Side-chain edits in a minibinder against phospholipase D

The target is a phospholipase D, or possibly one domain of it, from a family of enzymes that cleave phosphodiester bonds. Its site centres on the exposed, highly charged face of a helix and the loops around it.

Target sequence: MTANIIPVATGEAWIGYGVRSFRSVIGEMIDEAREQLVLTVYVLTNRGLVNKITEALERGVAVTIYLYDNGGKNPMNDATRDIFRLQEEFSYLEVNSVKNRVLHAKIIVADGRRVLVGSANLTYNALANNYELGFLVEDPAIASKVLSLVRKVGE

Starting minibinder, 77 residues: MKPLFQLNFDEKLEFVERTMPAKIKRASARSNGNPDYIVASLRKFFDGIAKGESPEFVRLAGEILERNIALVREAAQ

Modelled complex:
Amino acid sequence: MTANIIPVATGEAWIGYGVRSFRSVIGEMIDEAREQLVLTVYVLTNRGLVNKITEALERGVAVTIYLYDNGGKNPMNDATRDIFRLQEEFSYLEVNSVKNRVLHAKIIVADGRRVLVGSANLTYNALANNYELGFLVEDPAIASKVLSLVRKVGE
Amino acid sequence: MKPLFQLNFDEKLEFVERTMPAKIKRASARSNGNPDYIVASLRKFFDGIAKGESPEFVRLAGEILERNIALVREAAQ
């Protein structure tokens, strides 16, 4: 069986003809997750996505988030603060602060089968206004390989 | 509590029972107590958790849902 690979973008000029939006794909991946979500995040400011993650946790979905932490150089924004507070409520939410190296990869893996990778941060502009590009890959083998890399970030 | 995929039938029902009051509280805070919003949030949660489950689970979890909807409606008068 061949992997299903779909281009994903932000920017009206780039969407259509087999290209889906980052906003739509990210929302769908979180909404449809049944067992596990794993995210690597350079910048998270989108509180709507935090709400979708909360809903996934309420459904009992295990969530692991690797968040870049630039050593406290920028004040913690509301979305990031909300994520840390959720950890107090849900024992199957794990939030790992990544320090000492820039975690620039923007990755979402859902249920060990769907992988989104690309340029878009979890910000309003990256999902609404910027030109952004990436791919959604639906393949358990690729998801497994990506997960093995992501787990090394927390080591 | 463990994530849903690690729970057996009875543990999943207990998970639903414990989750709905917390969800009501969160939905109420987001909507300034709007009962229609809170009920819609509970139904969305139920639809998500019931998908792919046995008819018996769906029935029992549905009874939990309806009790919580009734409480929301009664509180709103």

The target's helix presents N51, T54, E55, E58 and R59, followed by G60 in a loop and A62 on a strand. The target's R34 and E35 form one neighbouring patch, and its L86, E89, F90, S91 and Y92 form another. Every structure and binding outcome here comes from computation rather than measurement. Each trial edits the best binder so far, called the template, which changes only when a variant ranks above it.

Trial 1 makes I49Q in the binder's second helix, where the isoleucine only grazes target R59. The predicted interface is far worse than the template's. No reliable bound arrangement emerges, and so light a contact hardly explains why. The isoleucine may support the binder's own hydrophobic packing, which a polar amide would disturb.

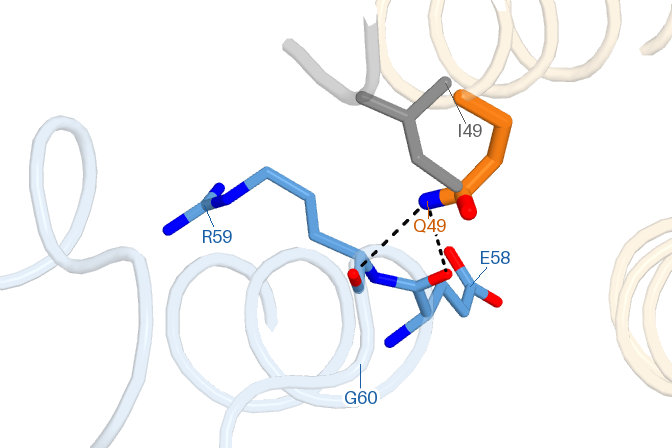
I49Q near target E58, R59 and G60, with the old side chain gray, the new one orange and the target's residues blue. In every panel, a dashed line is a polar contact in that particular model; the text follows the consensus of the predictions, so the two can differ.

Trial 2 pairs A29R and R30Q in the first helix. A29 has no steady contact with the target, while R30 lies against target N51 and hydrogen bonds to it. The variant shows about the same predicted binding. Q30 keeps the hydrogen bond and R29 finds no partner, so the interface changes little.

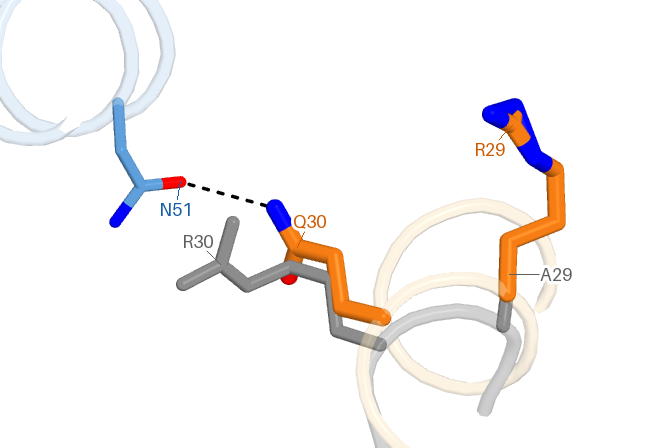
R30Q and A29R, shown with target N51.

Trial 3 makes R30Q alone, again replacing the arginine on target N51. Predicted affinity improves, and the edit is carried forward. Glutamine's shorter, neutral amide seems sufficient to hydrogen bond with the asparagine. By comparison, A29R appears to have cancelled this gain in trial 2, though the contacts do not show how.

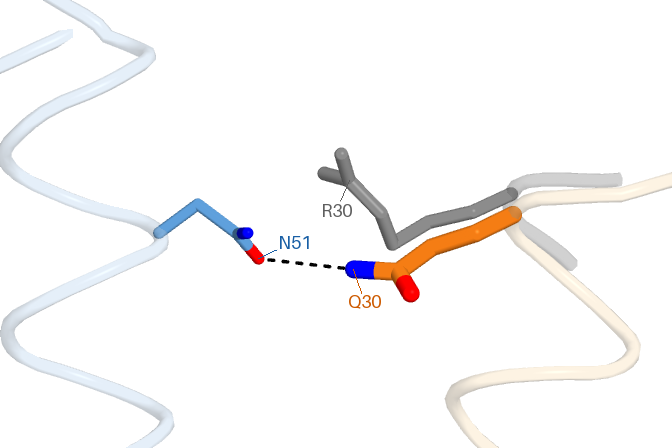
R30Q beside target N51.

Trial 4 makes M1V in the binder's opening loop, where the methionine's backbone hydrogen bonds to target S91. The modelled interface is far poorer than the template's, and the binder cannot be placed with confidence. Valine has the same backbone groups, but its branching close to the main chain may disfavour the shape this loop needs.

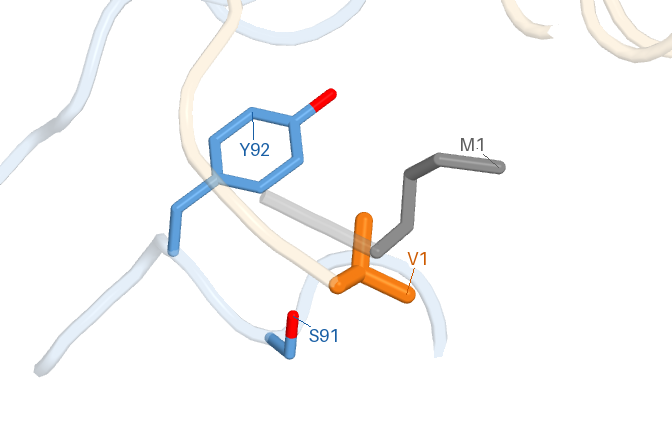
M1V near target S91 and Y92.

Trial 5 combines T19N in the first helix with K44L and F45I in the second. T19 brushes target E58, F45 rests against that same glutamate, and K44 forms a salt bridge with target E55. The variant shows much poorer predicted binding, with no dependable pose. Leucine cannot make the salt bridge, but any of the three edits could contribute.

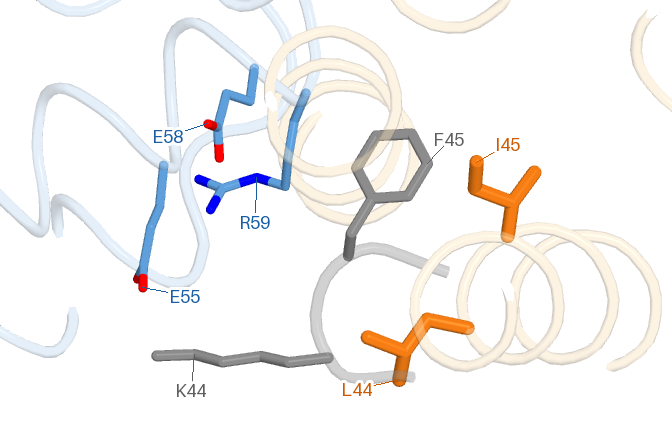
K44L and F45I laid onto the template's pose, with target E55, E58 and R59.

Trial 6 pairs K2L with K44L, replacing a loop lysine that skims target Y92 and the lysine paired with target E55. Expected affinity falls steeply, and the binder's placement is again uncertain. Sharing K44L with the previous trial suggests that the salt bridge matters, although neither trial isolates it.

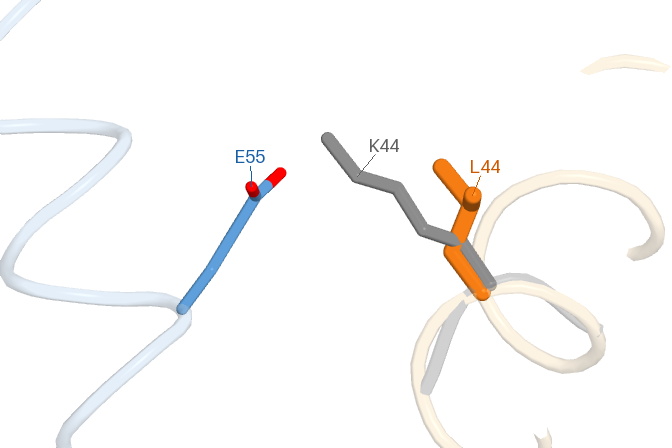
K44L laid onto the template's pose, with target E55.

Trial 7 makes L4F, F9Y and G48A. In the opening loop, L4 lies on target G60 and shares a backbone-to-backbone hydrogen bond with it. F9 has no steady target contact, and the backbone of G48 hydrogen bonds to target R34. The predicted interface is far better than the template's, and all three edits are carried forward. F4 keeps both interactions with G60, Y9 stays out of contact, and A48 leans on target R59. Glycine leaves its backbone exposed, so a flat ring may cover G60 well, but this trial alone cannot assign the credit.

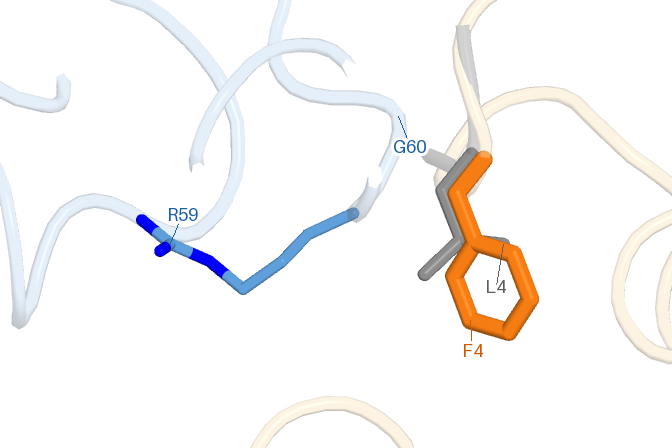
L4F beside target R59 and G60.

Trial 8 combines M1K, Q30R and F45A. M1 and Q30 hydrogen bond to target S91 and N51 respectively, and F45 covers target E58 and R59. The variant shows far weaker computed binding. K1 keeps the backbone bond and R30 gains a salt bridge with target E55, but A45 no longer reaches the target. Binder K23 also loses its salt bridge with E58, and binder A48 leaves R59. A gap at position 45 is a plausible cause, though the edits are not separated.

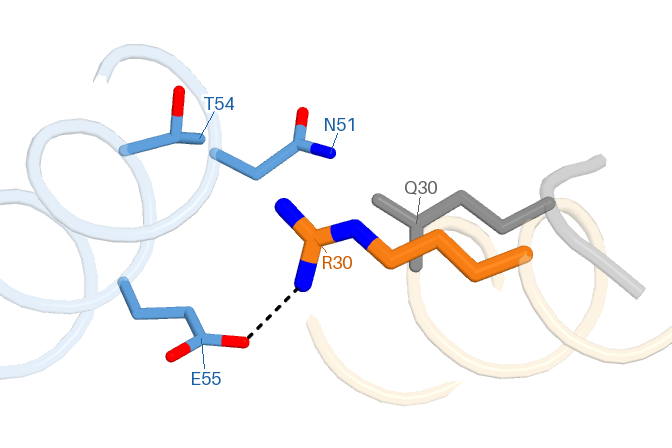
Q30R with target N51, T54 and E55.

Trial 9 makes R26K in the first helix. The arginine lies along target T54 and E58 and forms salt bridges with target E58 and E89. Predicted affinity declines sharply. K26 holds only E58, and binder K23, F45 and A48 each lose some packing. Lysine keeps the charge, but arginine's longer reach and broad guanidinium group are probably needed to span both glutamates.

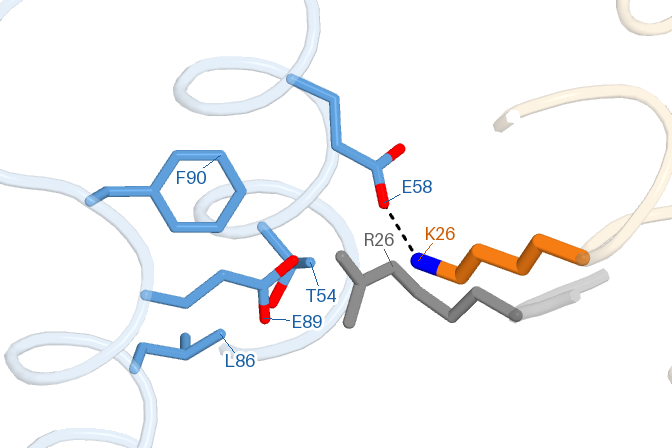
R26K among target T54, E58, L86, E89 and F90.

Trial 10 makes F5H in the opening loop, where the phenylalanine rests on target E35. The computed interface is worse than the template's. H5 still touches E35, while binder K51 loses a backbone hydrogen bond to target R34 and brings its positive charge close to that arginine. The smaller, more polar ring may pack less well, and charge repulsion may add to the cost.

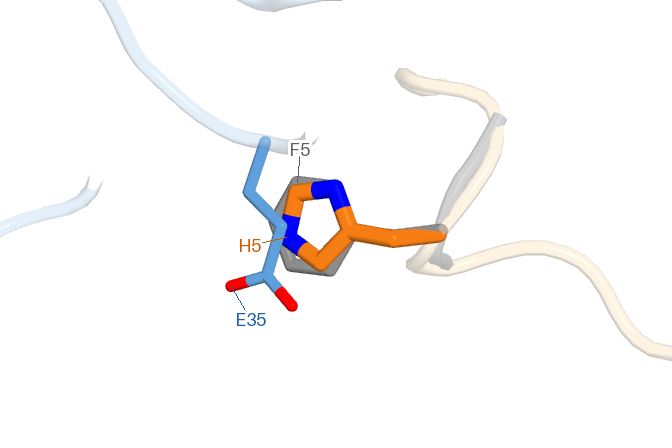
F5H beside target E35.

Trial 11 pairs M1Q with A48G. M1 bonds through its backbone to target S91, and A48 leans on target R59. The variant shows better predicted binding and becomes the template. Q1 keeps the backbone bond, and the restored G48 only grazes target R34 and R59. These contacts do not explain the gain, and neither edit can claim it alone.

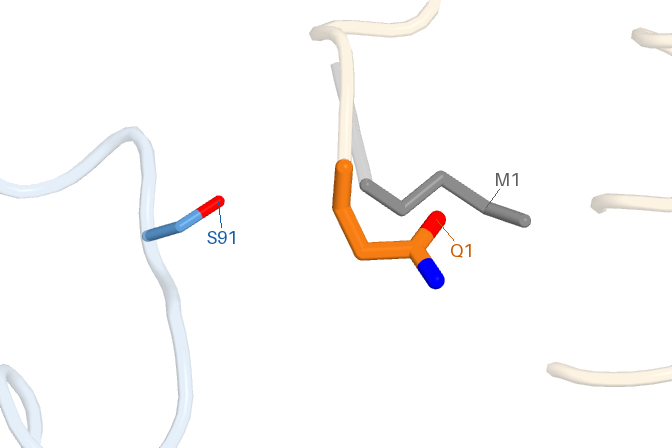
M1Q beside target S91.

Trial 12 makes F4L, returning leucine to the position that covers and hydrogen bonds to target G60. Modelled affinity drops by a large margin, even though L4 makes the same kinds of contact. This isolates the value of phenylalanine and suggests that it supplied much of the gain in trial 7, probably by fitting flat against the glycine.

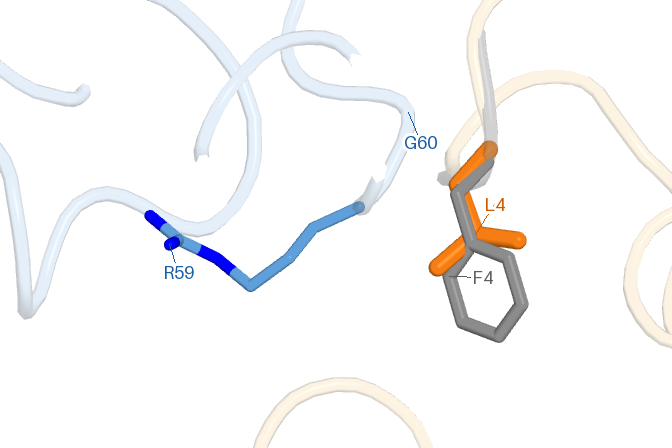
F4L beside target R59 and G60.

Trial 13 makes R26Y, replacing the arginine that touches target T54 and bridges target E58 and E89. The predicted interface is much worse than the template's, and no trustworthy pose results. A neutral, rigid ring cannot form either salt bridge, which fits the reading that this acidic patch needs both charge and reach.

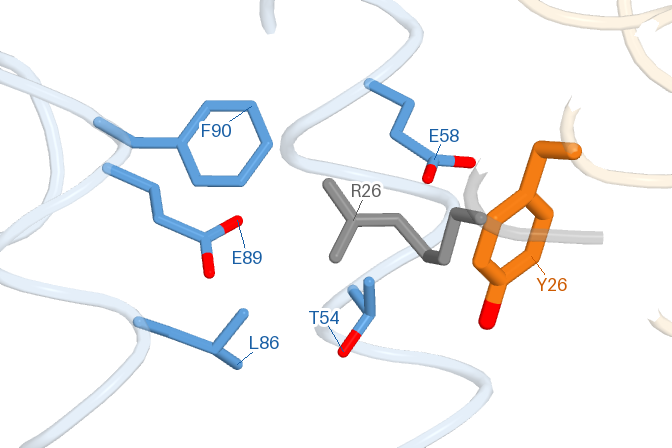
R26Y among target T54, E58, L86, E89 and F90.

Trial 14 combines F5E and F15L. F5 rests on target E35, and F15, in the first helix, covers target R59 and G60. The variant shows far poorer expected binding and has no clear placement. A glutamate next to E35 may be repelled, and leucine may underfill the space at position 15, but the two effects cannot be told apart.

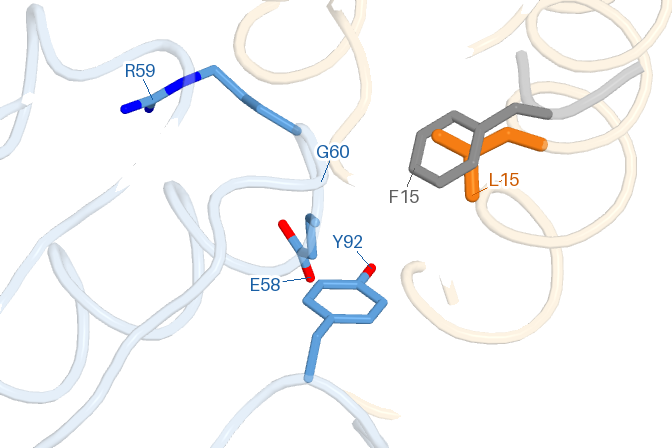
F15L with target E58, R59, G60 and Y92.

Trial 15 makes F15V alone, changing the ring over target R59 and G60. Predicted affinity declines greatly, and the bound arrangement is again uncertain. Valine is probably too short to reach the end of the target's helix, and it is also less suited to a helical backbone.

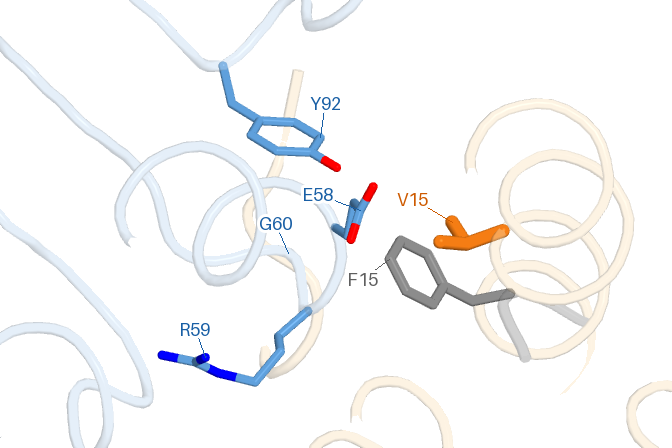
F15V with target E58, R59, G60 and Y92.

Trial 16 makes P3Y in the opening loop, where proline nestles against target A62 and Y92. The modelled interface is far worse than the template's, with no reliable pose to inspect. Proline likely offers a compact fit and a stiffened backbone, both of which a bulky tyrosine would give up.

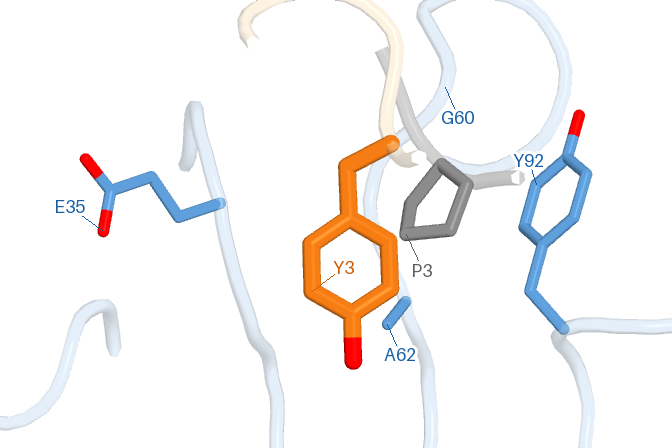
P3Y with target E35, G60, A62 and Y92.

Trial 17 makes F5V, replacing the ring on target E35. The variant shows much weaker predicted binding, although V5 still touches E35. Since histidine costs less than valine here, a broad ring seems to matter more than hydrophobicity alone.

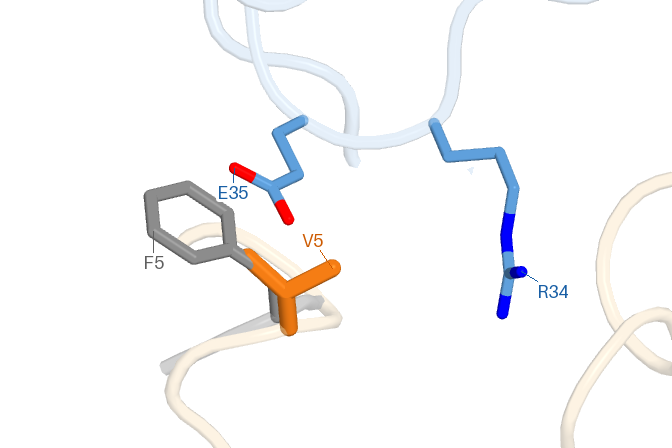
F5V near target R34 and E35.

Trial 18 makes F45L in the second helix, where the ring lies across target E58 and R59. Computed affinity improves, and the edit enters the template. L45 keeps both contacts. Binder T19 gains a hydrogen bond to the backbone of E58, and the backbone of binder G48 bonds to target R34. Binder K44 is no longer close to the like-charged target K52, while binder R26 loses its packing on E58 but keeps its salt bridges. Leucine may fill the space while letting the helices settle more comfortably.

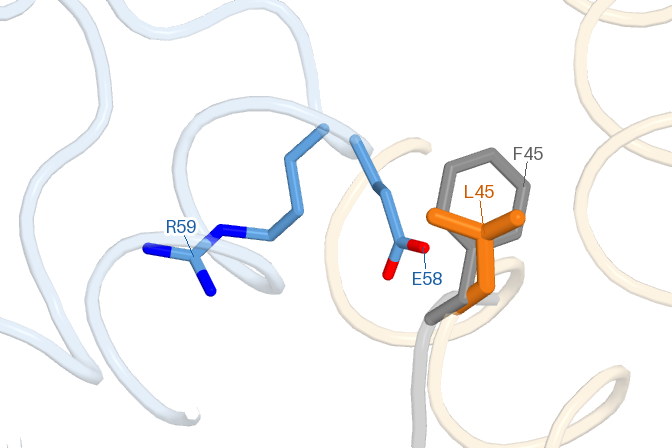
F45L beside target E58 and R59.

Trial 19 makes A29K at a first-helix position with no steady target contact. The predicted interface is about equal to the template's, so alanine stays. K29 finds no partner either, which probably explains why the added charge has so little effect.

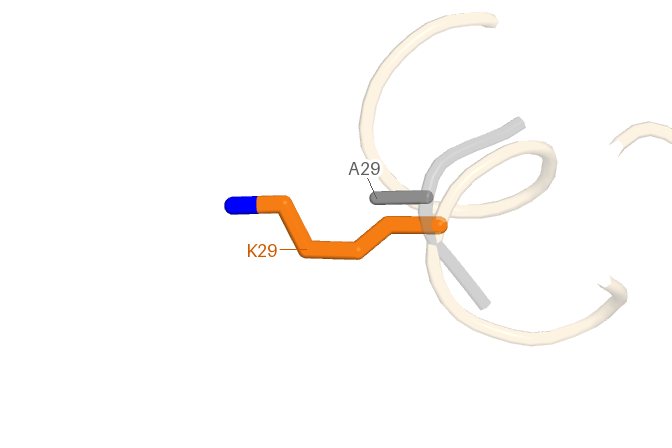
A29K, with no target residue close enough to be drawn.

The best design overall is the template from trial 18, which differs from the start by M1Q, L4F, F9Y, R30Q and F45L. It is predicted to bind far better than the start, and its interface is modelled with confidence.

Final sequence: QKPFFQLNYDEKLEFVERTMPAKIKRASAQSNGNPDYIVASLRKLFDGIAKGESPEFVRLAGEILERNIALVREAAQ

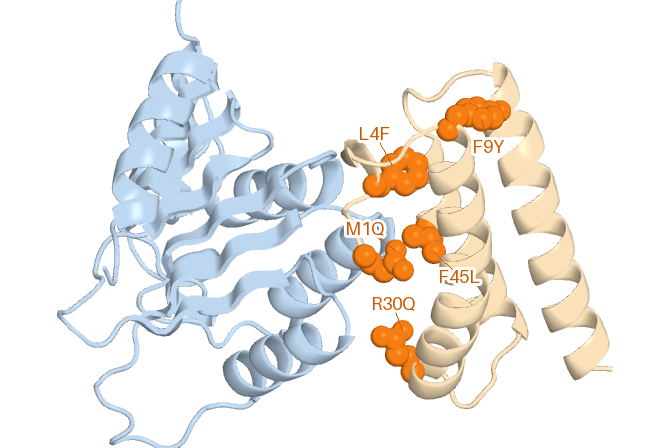
The whole final complex, with the target pale blue, the binder pale orange and the side chains that differ from the start as orange spheres.

Against this target, the predictions favour an opening loop with compact P3 on target A62 and Y92, aromatic F4 on target G60 and aromatic F5 on target E35, held by backbone hydrogen bonds to target S91 and G60. From the binder's helices, they favour the ring of F15 over target R59 and G60, a medium-sized leucine at position 45 across target E58 and R59, and hydrophobic I49 beside R59. Positive side chains meet the target's glutamates: binder R26 spans E58 and E89, binder K23 pairs with E58, and binder K44 pairs with E55, though of these only R26 is tested alone. Glutamine is preferred to arginine at binder position 30, even though its bond to target N51 is not among the final steady contacts.

The predictions disfavour shrinking the binder's rings at positions 4, 5 and 15, replacing R26 even with lysine, and placing valine at 1, tyrosine at 3 or glutamine at 49. Extra positive charge at position 29, where it has no partner, brings no predicted benefit.